# Nanobody mutants against a phage head-tail adapter protein

The target is a phage head-tail adapter protein from Bacillales.

Target sequence: MPWTPTAEEVEQFKTLNQDKSANEDYYKVMLPILLETVNDEYNQCFEPSNLPGAVKLFLAKATQFYSMNSGLKSRSMGSVSYDFDFANLPSSITSLLTRYRKVKVHVL

Starting nanobody, numbered sequentially along the chain: QVQLVESGGGVVQPGRSLRLSCAASGFEVFYITMGWYRQAPGKQRELVASINLVYGRINYADSVKGRFTISRDNSKNTMYLQMNSLKPEDTAVYYCATIYVDGRRRRLGLHWGQGTQVTVSS

The predicted pose of the binder on its target:
Amino acid sequence: MPWTPTAEEVEQFKTLNQDKSANEDYYKVMLPILLETVNDEYNQCFEPSNLPGAVKLFLAKATQFYSMNSGLKSRSMGSVSYDFDFANLPSSITSLLTRYRKVKVHVL
Amino acid sequence: QVQLVESGGGVVQPGRSLRLSCAASGFEVFYITMGWYRQAPGKQRELVASINLVYGRINYADSVKGRFTISRDNSKNTMYLQMNSLKPEDTAVYYCATIYVDGRRRRLGLHWGQGTQVTVSS
């Protein structure tokens, strides 16, 4: 079932970011997308109702990062599309998910 | 797919005003940032004004502060650039652009309009 964040859920994530702005609609859009991406990238089945604290914090910080670091640049550019594959996130954010990385096959 | 349609460009004398419009449309799109860029012949495209729609933060290039005002009509997904006290140096093709979330494809995107010519000459 797709996650539709409630107002109470959004406020929890905004509190983690100390975000007092009137931007709830942004969080409602981004949180489900980012959770789906986390589950896909880490082969996990995290559910909105029972998120580990590290995942919850990751979702908050990534949501804030994309809103603040997606400004338009003054360089010549064409239209492009970007995947949410987390490659552009700072390591301080991605390190929250280190424990969930897939086990390497040759380590077995 | 996002579309951006600029309008309001033209030829004006120095000291006059123009108002540019940028109408944004797209299915299941959340706009994060919208802005105006300009490019004069032989020059790199430069930021003129932008608005972050998540926090309401507005930025202007130093060269236009006090003369240009960016604004938005949320009900129509239309962004405006009021350009007062125009100078010959403002002559350029003006592009609107957006950083957006594509809800269906679950991707971040950047889209540029086709541009509108502004010419300031006596």
């Amino acid at each position: 079932m797709p996650w539709t964040p409630t107002a109470e859920e959004v406020e929890q994530f905004k509190t983690l970011n100390q975000d007092k702005s009137a931007n709830e609609d942004y969080y409602k859009v981004m949180l489900p997308i980012l959770l789906e991406t986390v589950n896909d990238e880490y082969n996990q089945c995290f559910e909105p109702s029972n998120l580990p604290g590290a995942v919850k914090l990751f979702l908050a910080k990534a949501t804030q990062f994309y809103s603040m670091n997606s400004g338009l640049k003054s360089r010549s550019m064409g239209s492009v599309s970007y995947d949410f594959d987390f490659a552009n996130l700072p390591s301080s954010i991605t390190s929250l998910l280190t424990r969930y990385r897939k086990v390497k096959v040759h380590v077995l | 797919q996002v579309q951006l349609v600029e309008s309001g460009g033209g030829v004006v004398q120095p000291g006059r005003s123009l108002r540019l419009s940028c109408a944004a449309s797209g299915f299941e799109v959340f706009y994060i940032t919208m802005g105006w860029y300009r490019q004069a012949p032989g020059k790199q495209r430069e930021l003129v004004a932008s608005i972050n729609l998540v926090y309401g933060r507005i930025n202007y290039a130093d060269s236009v502060k006090g003369r240009f005002t960016i604004s938005r009509d949320n009900s129509k997904n239309t962004m405006y650039l009021q350009m007062n006290s125009l100078k010959p140096e403002d002559t350029a093709v003006y592009y609107c652009a957006t950083i957006y979330v594509d809800g269906r494809r679950r991707r971040l995107g950047l889209h540029w309009g086709q541009g509108t010519q502004v010419t300031v000459s006596s």

All structures and effects described here are predicted by computation, and none has been checked by experiment.

## 1. Y55->P and R107->N

Predicted affinity decreases when the binder receives Y55->P in CDR2 and R107->N in CDR3. In the starting design, Y55 hydrogen-bonds to target D19 and S67, while R107 forms a salt bridge with target D83. The mutant cannot be placed reliably, but proline lacks the hydroxyl and asparagine the charge behind those interactions, so either could be responsible.

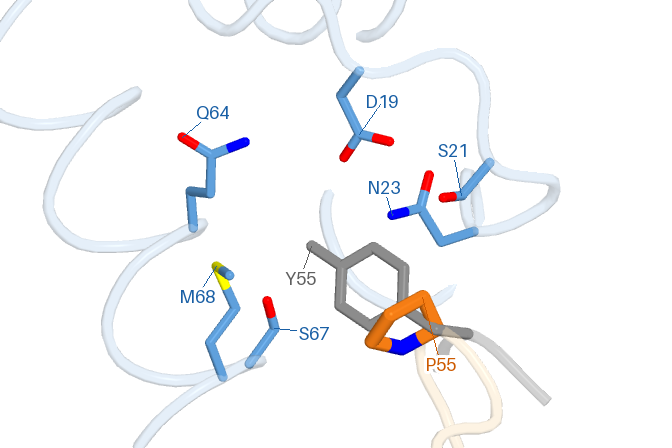
Y55->P near target D19, S67 and M68, with the old side chain gray, the new one orange and target residues blue. Throughout, dashed lines are the polar contacts of just the one model drawn; a bond that most other predictions lack is treated as absent in the text.

## 2. F30->I and Y31->L

The CDR1 replacements F30->I and Y31->L together decrease predicted affinity. F30 originally rests against target helix residues D25 and Y26, whereas Y31 has no persistent partner. Losing the aromatic face at position 30 is a plausible cause, although the mutant's binding geometry is uncertain.

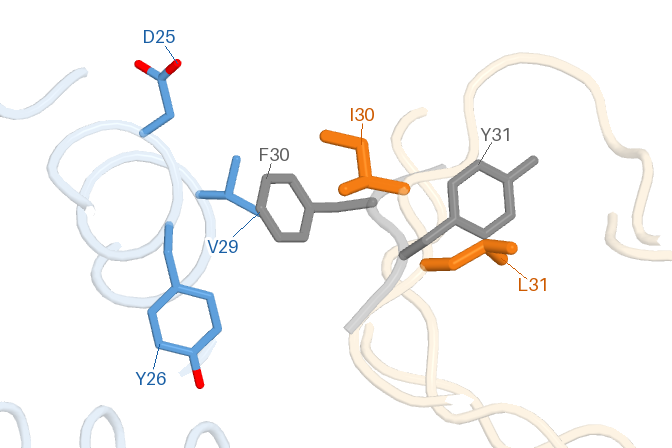
F30->I and Y31->L beside target D25, Y26 and V29.

## 3. Y55->L and L108->I

With Y55->L in CDR2 and L108->I in CDR3, predicted affinity decreases. Leucine cannot supply the side-chain hydrogen bonds of Y55. L108 lies against target Y66 and F84 and pairs its backbone with target Y82, an arrangement that isoleucine, branched nearer the backbone, might disturb. No dependable model of the complex is available to separate these possibilities.

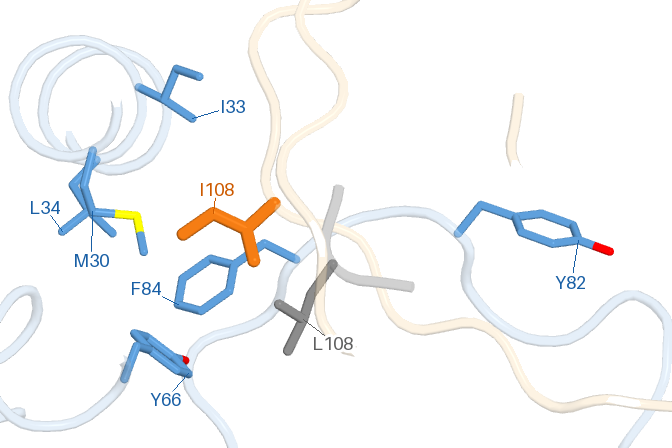
L108->I among target Y66, Y82 and F84.

## 4. I99->V and R105->E

Combining I99->V and R105->E in CDR3 decreases predicted affinity. I99 contacts target loop residues S70 and L72, while R105 makes no lasting contact. The new contacts are unresolved. Valine may cover the loop less well, or the charge reversal may be unfavorable near acidic target residues.

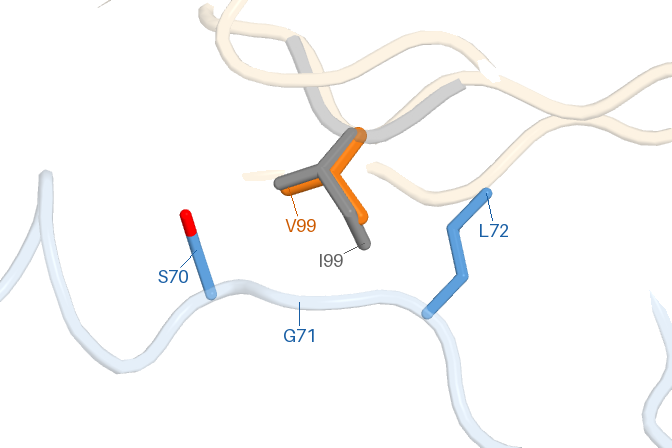
I99->V, overlaid on the earlier design's pose, beside target S70, G71 and L72.

## 5. T33->L and T98->N

The mutant carrying T33->L in CDR1 and T98->N in CDR3 shows a decrease in predicted affinity, leaving the starting sequence as the best design so far. T33 sits against target L72, which T98 only grazes. A larger leucine might crowd this spot, but the mutant's placement is too uncertain to establish a cause.

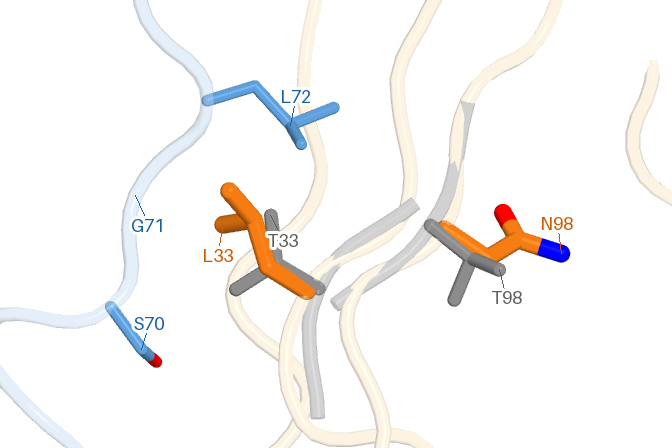
T33->L and T98->N, superimposed on the earlier design's pose, near target S70, G71 and L72.

## 6. G35->V and R57->I

G35->V in CDR1 and R57->I in CDR2 increase predicted affinity, and both are carried forward. Glycine scarcely reaches target L72, whereas valine supplies a nonpolar side chain that meets it. Position 57 has no stable target contact before or after. Elsewhere, binder R107 gains packing against target S81, and binder Y55 loses its hold on target S67. Better burial of L72 could explain the gain, although the replacements are not tested separately.

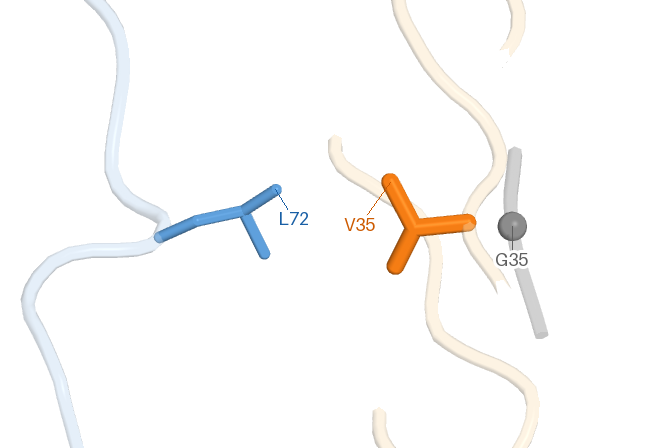
G35->V next to target L72.

## 7. Y55->R and R105->Y

Relative to mutant 6, Y55->R in CDR2 with R105->Y in CDR3 decreases predicted affinity. Y55 hydrogen-bonds to target D19 and lies against S21 and M68, while binder R105 only brushes target S81. Arginine could in principle pair with D19, and without a trustworthy model of the mutant, the contacts do not explain the decrease.

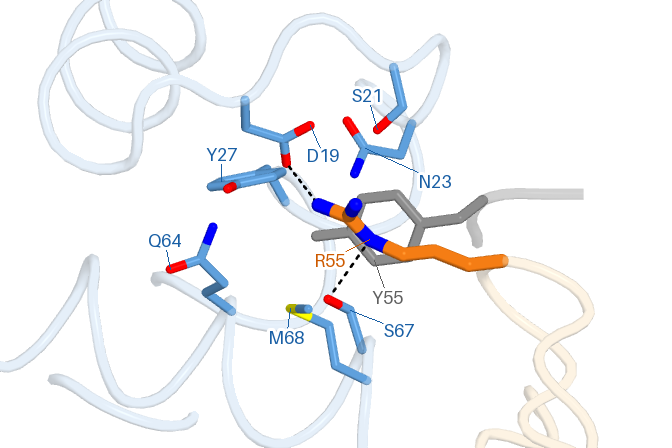
Y55->R near target D19, S21 and M68.

## 8. I99->E and R107->L

Predicted affinity increases with the CDR3 replacements I99->E and R107->L, making this the best design so far. I99 spans target S70, G71 and L72, of which E99 retains only L72. L107 lies against target Y82 and D83, giving up arginine's hydrogen bond to S81 and salt bridge to D83.

These local changes do not readily explain the gain. Adjustments elsewhere may contribute: binder F30 reaches target V29 as binder V101 leaves it, and binder Y37 and R106 gain hydrogen bonds to the target backbone at L72 and E36, respectively.

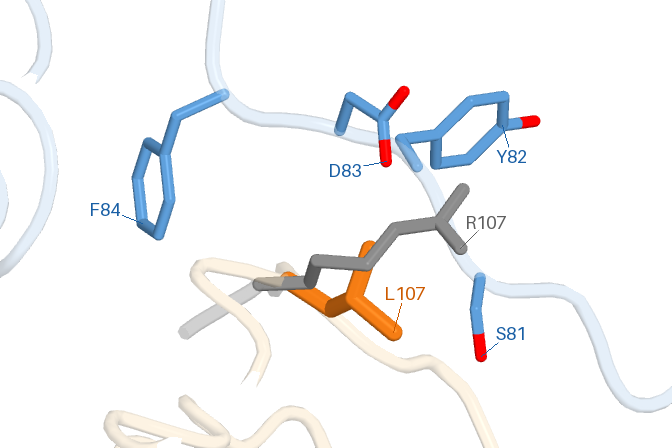
R107->L alongside target S81, Y82 and D83.

## 9. G103->I and L107->R

Introducing G103->I and L107->R into CDR3 increases predicted affinity, and this mutant becomes the best design so far. G103 has only marginal contact with target I33, whereas I103 rests on V29 of the same helix. The restored R107 recovers its salt bridge with target D83 and hydrogen-bonds to the side chain and backbone of S81.

Binder E99 also gains a hydrogen bond to target S70, although binder R106 loses some polar contacts. Both the nonpolar packing and the restored charge pair plausibly help.

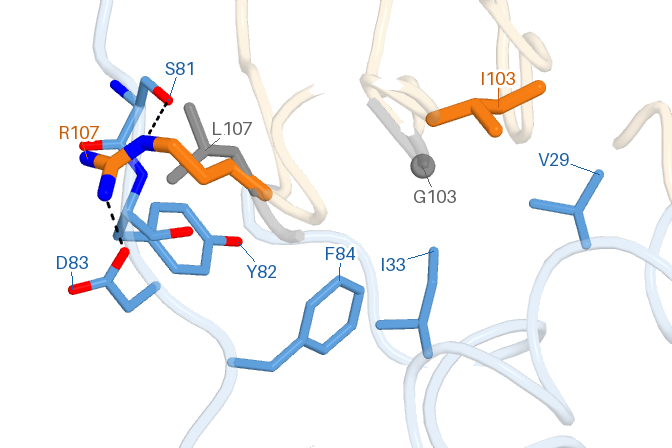
G103->I and L107->R with target V29, I33, S81 and D83.

## 10. N52->D and I103->V

Pairing N52->D in CDR2 with I103->V in CDR3 decreases predicted affinity. N52 hydrogen-bonds to the backbone of target S67, but D52 has no consistent contact. V103 still meets target V29. The loss may therefore arise at position 52, where aspartate cannot donate a hydrogen bond as the amide can, though the smaller valine may also matter.

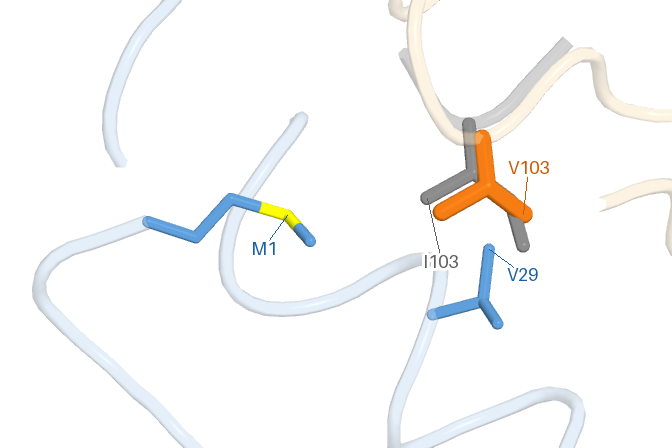
I103->V with target M1 and V29.

## 11. I32->E and R106->I

I32->E in CDR1 and R106->I in CDR3 produce a large decrease in predicted affinity. I32 normally nestles against target Y26 and S67, and R106 lies along target I33 while forming a salt bridge with E36. The mutant has no reliable bound arrangement. Placing a charge against an aromatic ring and removing a charge pair could both be costly.

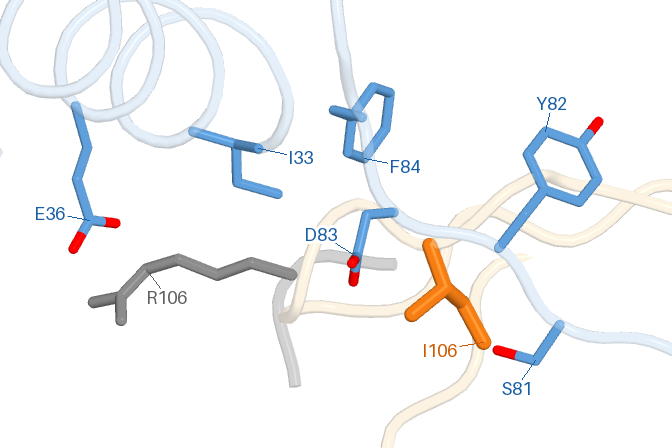
R106->I, laid onto the earlier design's pose, near target I33 and E36.

## 12. Y55->R and E99->D

Predicted affinity is essentially unchanged by Y55->R in CDR2 with E99->D in CDR3, so neither is kept. Like tyrosine, R55 contacts target A22 and M68 and hydrogen-bonds to S67, and it engages D19 through a salt bridge instead of a hydrogen bond. D99 preserves glutamate's hydrogen bond to target S70 and its contact with L72.

This tolerance suggests that the decrease in mutant 7 reflects R105->Y or the different surrounding sequence.

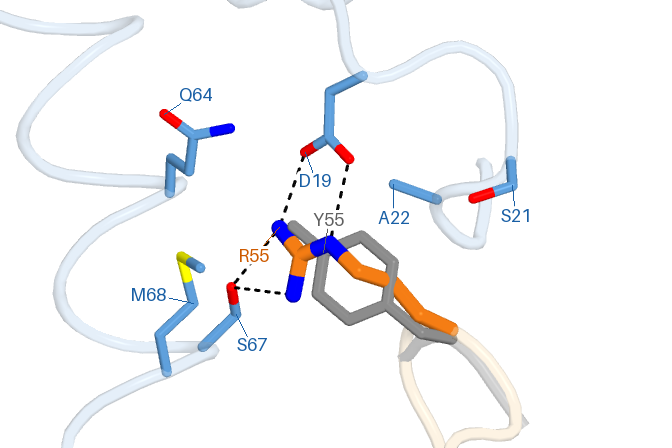
Y55->R among target D19, A22, S67 and M68.

## 13. V54->L and L108->F

A decrease in predicted affinity follows V54->L in CDR2 and L108->F in CDR3. L54 stays against target Y26 and S67 but trades packing at A22 for N23. F108 retains target Y66 and F84 and adds packing with Y82, yet lacks leucine's backbone hydrogen bond to S81. Binder W112 also loses its backbone pairing with target G78. The larger side chains may disturb an already close fit.

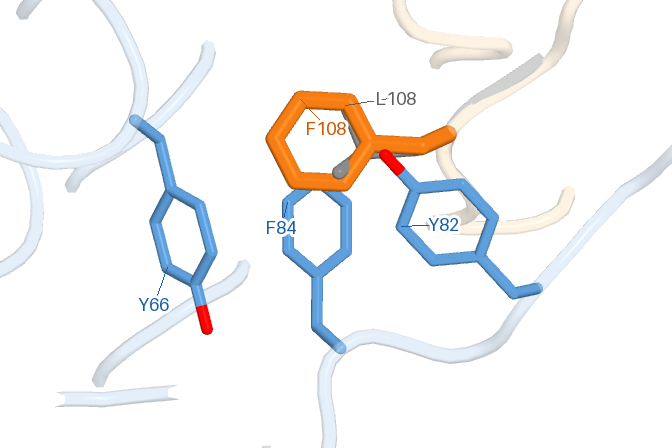
L108->F against target Y66, Y82 and F84.

## 14. E99->I and I103->Y

With E99->I and I103->Y in CDR3, predicted affinity decreases sharply. I99 contacts target L72 and F84 but cannot maintain the hydrogen bond to S70. Y103 hardly reaches target V29, the packing partner of I103. The binder shifts, losing packing at target D19, D25 and S67 while gaining some elsewhere. Because earlier designs accommodate I99, the size of the loss may depend on the bulky tyrosine or on the combination.

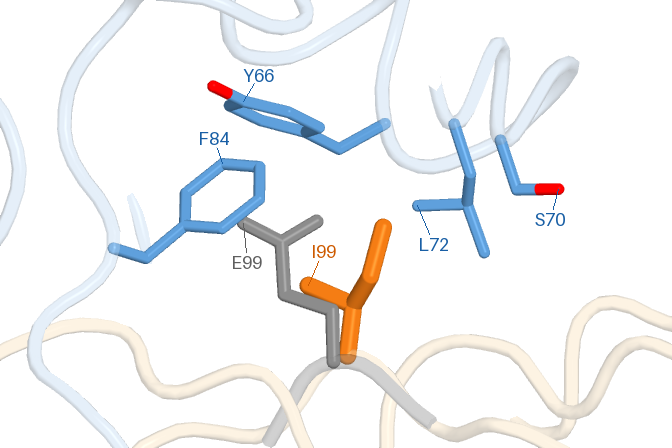
E99->I near target S70, L72 and F84, with the old binder overlaid on the new pose.

## 15. V35->G and L110->Y

V35->G in CDR1 and L110->Y in CDR3 leave predicted affinity about level, and neither is retained. Glycine gives up valine's contact with target L72, but binder T33 now touches that residue. Y110 keeps leucine's backbone pairing with target V80 and its packing, except at R75. These contacts may compensate for the missing valine, or V35 may contribute less than mutant 6 suggests.

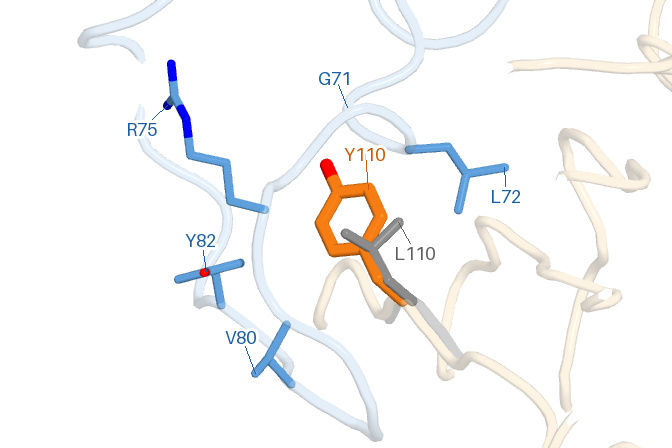
L110->Y with target G71, L72, R75, V80 and Y82.

## 16. V54->Y and A97->I

Predicted affinity decreases steeply with V54->Y in CDR2 and A97->I in CDR3. Y54 preserves the backbone hydrogen bond with target N23 but loses valine's packing against A22 and S67. A97 contacts target L72, whereas the larger I97 does not do so consistently. Binder E99 also loses L72, and hydrogen bonding around target S81 thins. Excess bulk at either position may keep the binder from seating closely.

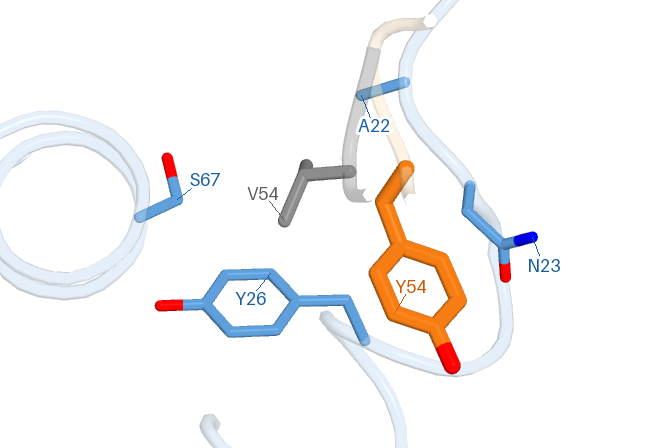
V54->Y beside target A22, N23, Y26 and S67.

## The best design and what the target favors

Mutant 9 is the best design overall, with predicted affinity far above that of the starting nanobody. It carries G35->V, R57->I, I99->E and G103->I.

Final sequence: QVQLVESGGGVVQPGRSLRLSCAASGFEVFYITMVWYRQAPGKQRELVASINLVYGIINYADSVKGRFTISRDNSKNTMYLQMNSLKPEDTAVYYCATEYVDIRRRRLGLHWGQGTQVTVSS

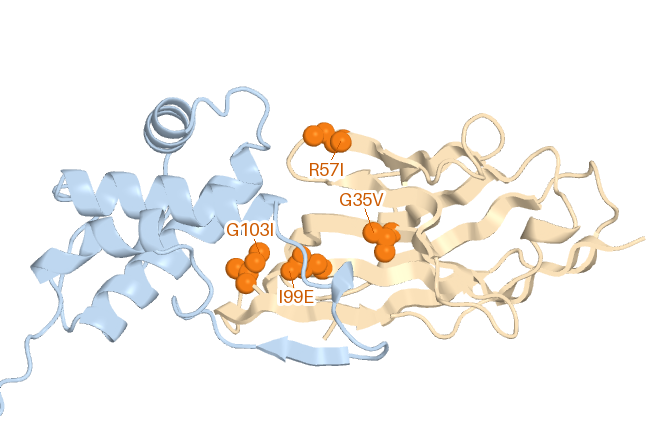
The final complex, with the target pale blue, the binder pale orange and side chains that differ from the start as orange spheres.

The predictions favor a binder that pairs its backbone with the target's extended G78 to Y82 segment through L108, L110 and W112. Beside this pairing, arginines at binder positions 106 and 107 complement target E36 and D83, although leucine at 107 is tolerated in one combination. Compact nonpolar side chains at binder positions 35 and 97 cover target L72, together with leucine or tyrosine at 110. Binder F30, I32, V101 and I103 provide a hydrophobic surface for the target helix bearing Y26 and V29.

The favored polar groups on the binder are an amide at 52 for the backbone of target S67, tyrosine or possibly arginine at 55 for target D19, and an acidic side chain at 99 for target S70.

Because the replacements come in pairs, these single-position preferences remain inferences. Within that limit, the predictions disfavor extra bulk at binder positions 54 and 97, aromatic rings at 103 and 108, acidic side chains at 32 and 52, and removal of the charge at 106 or of side-chain hydrogen bonding at 55.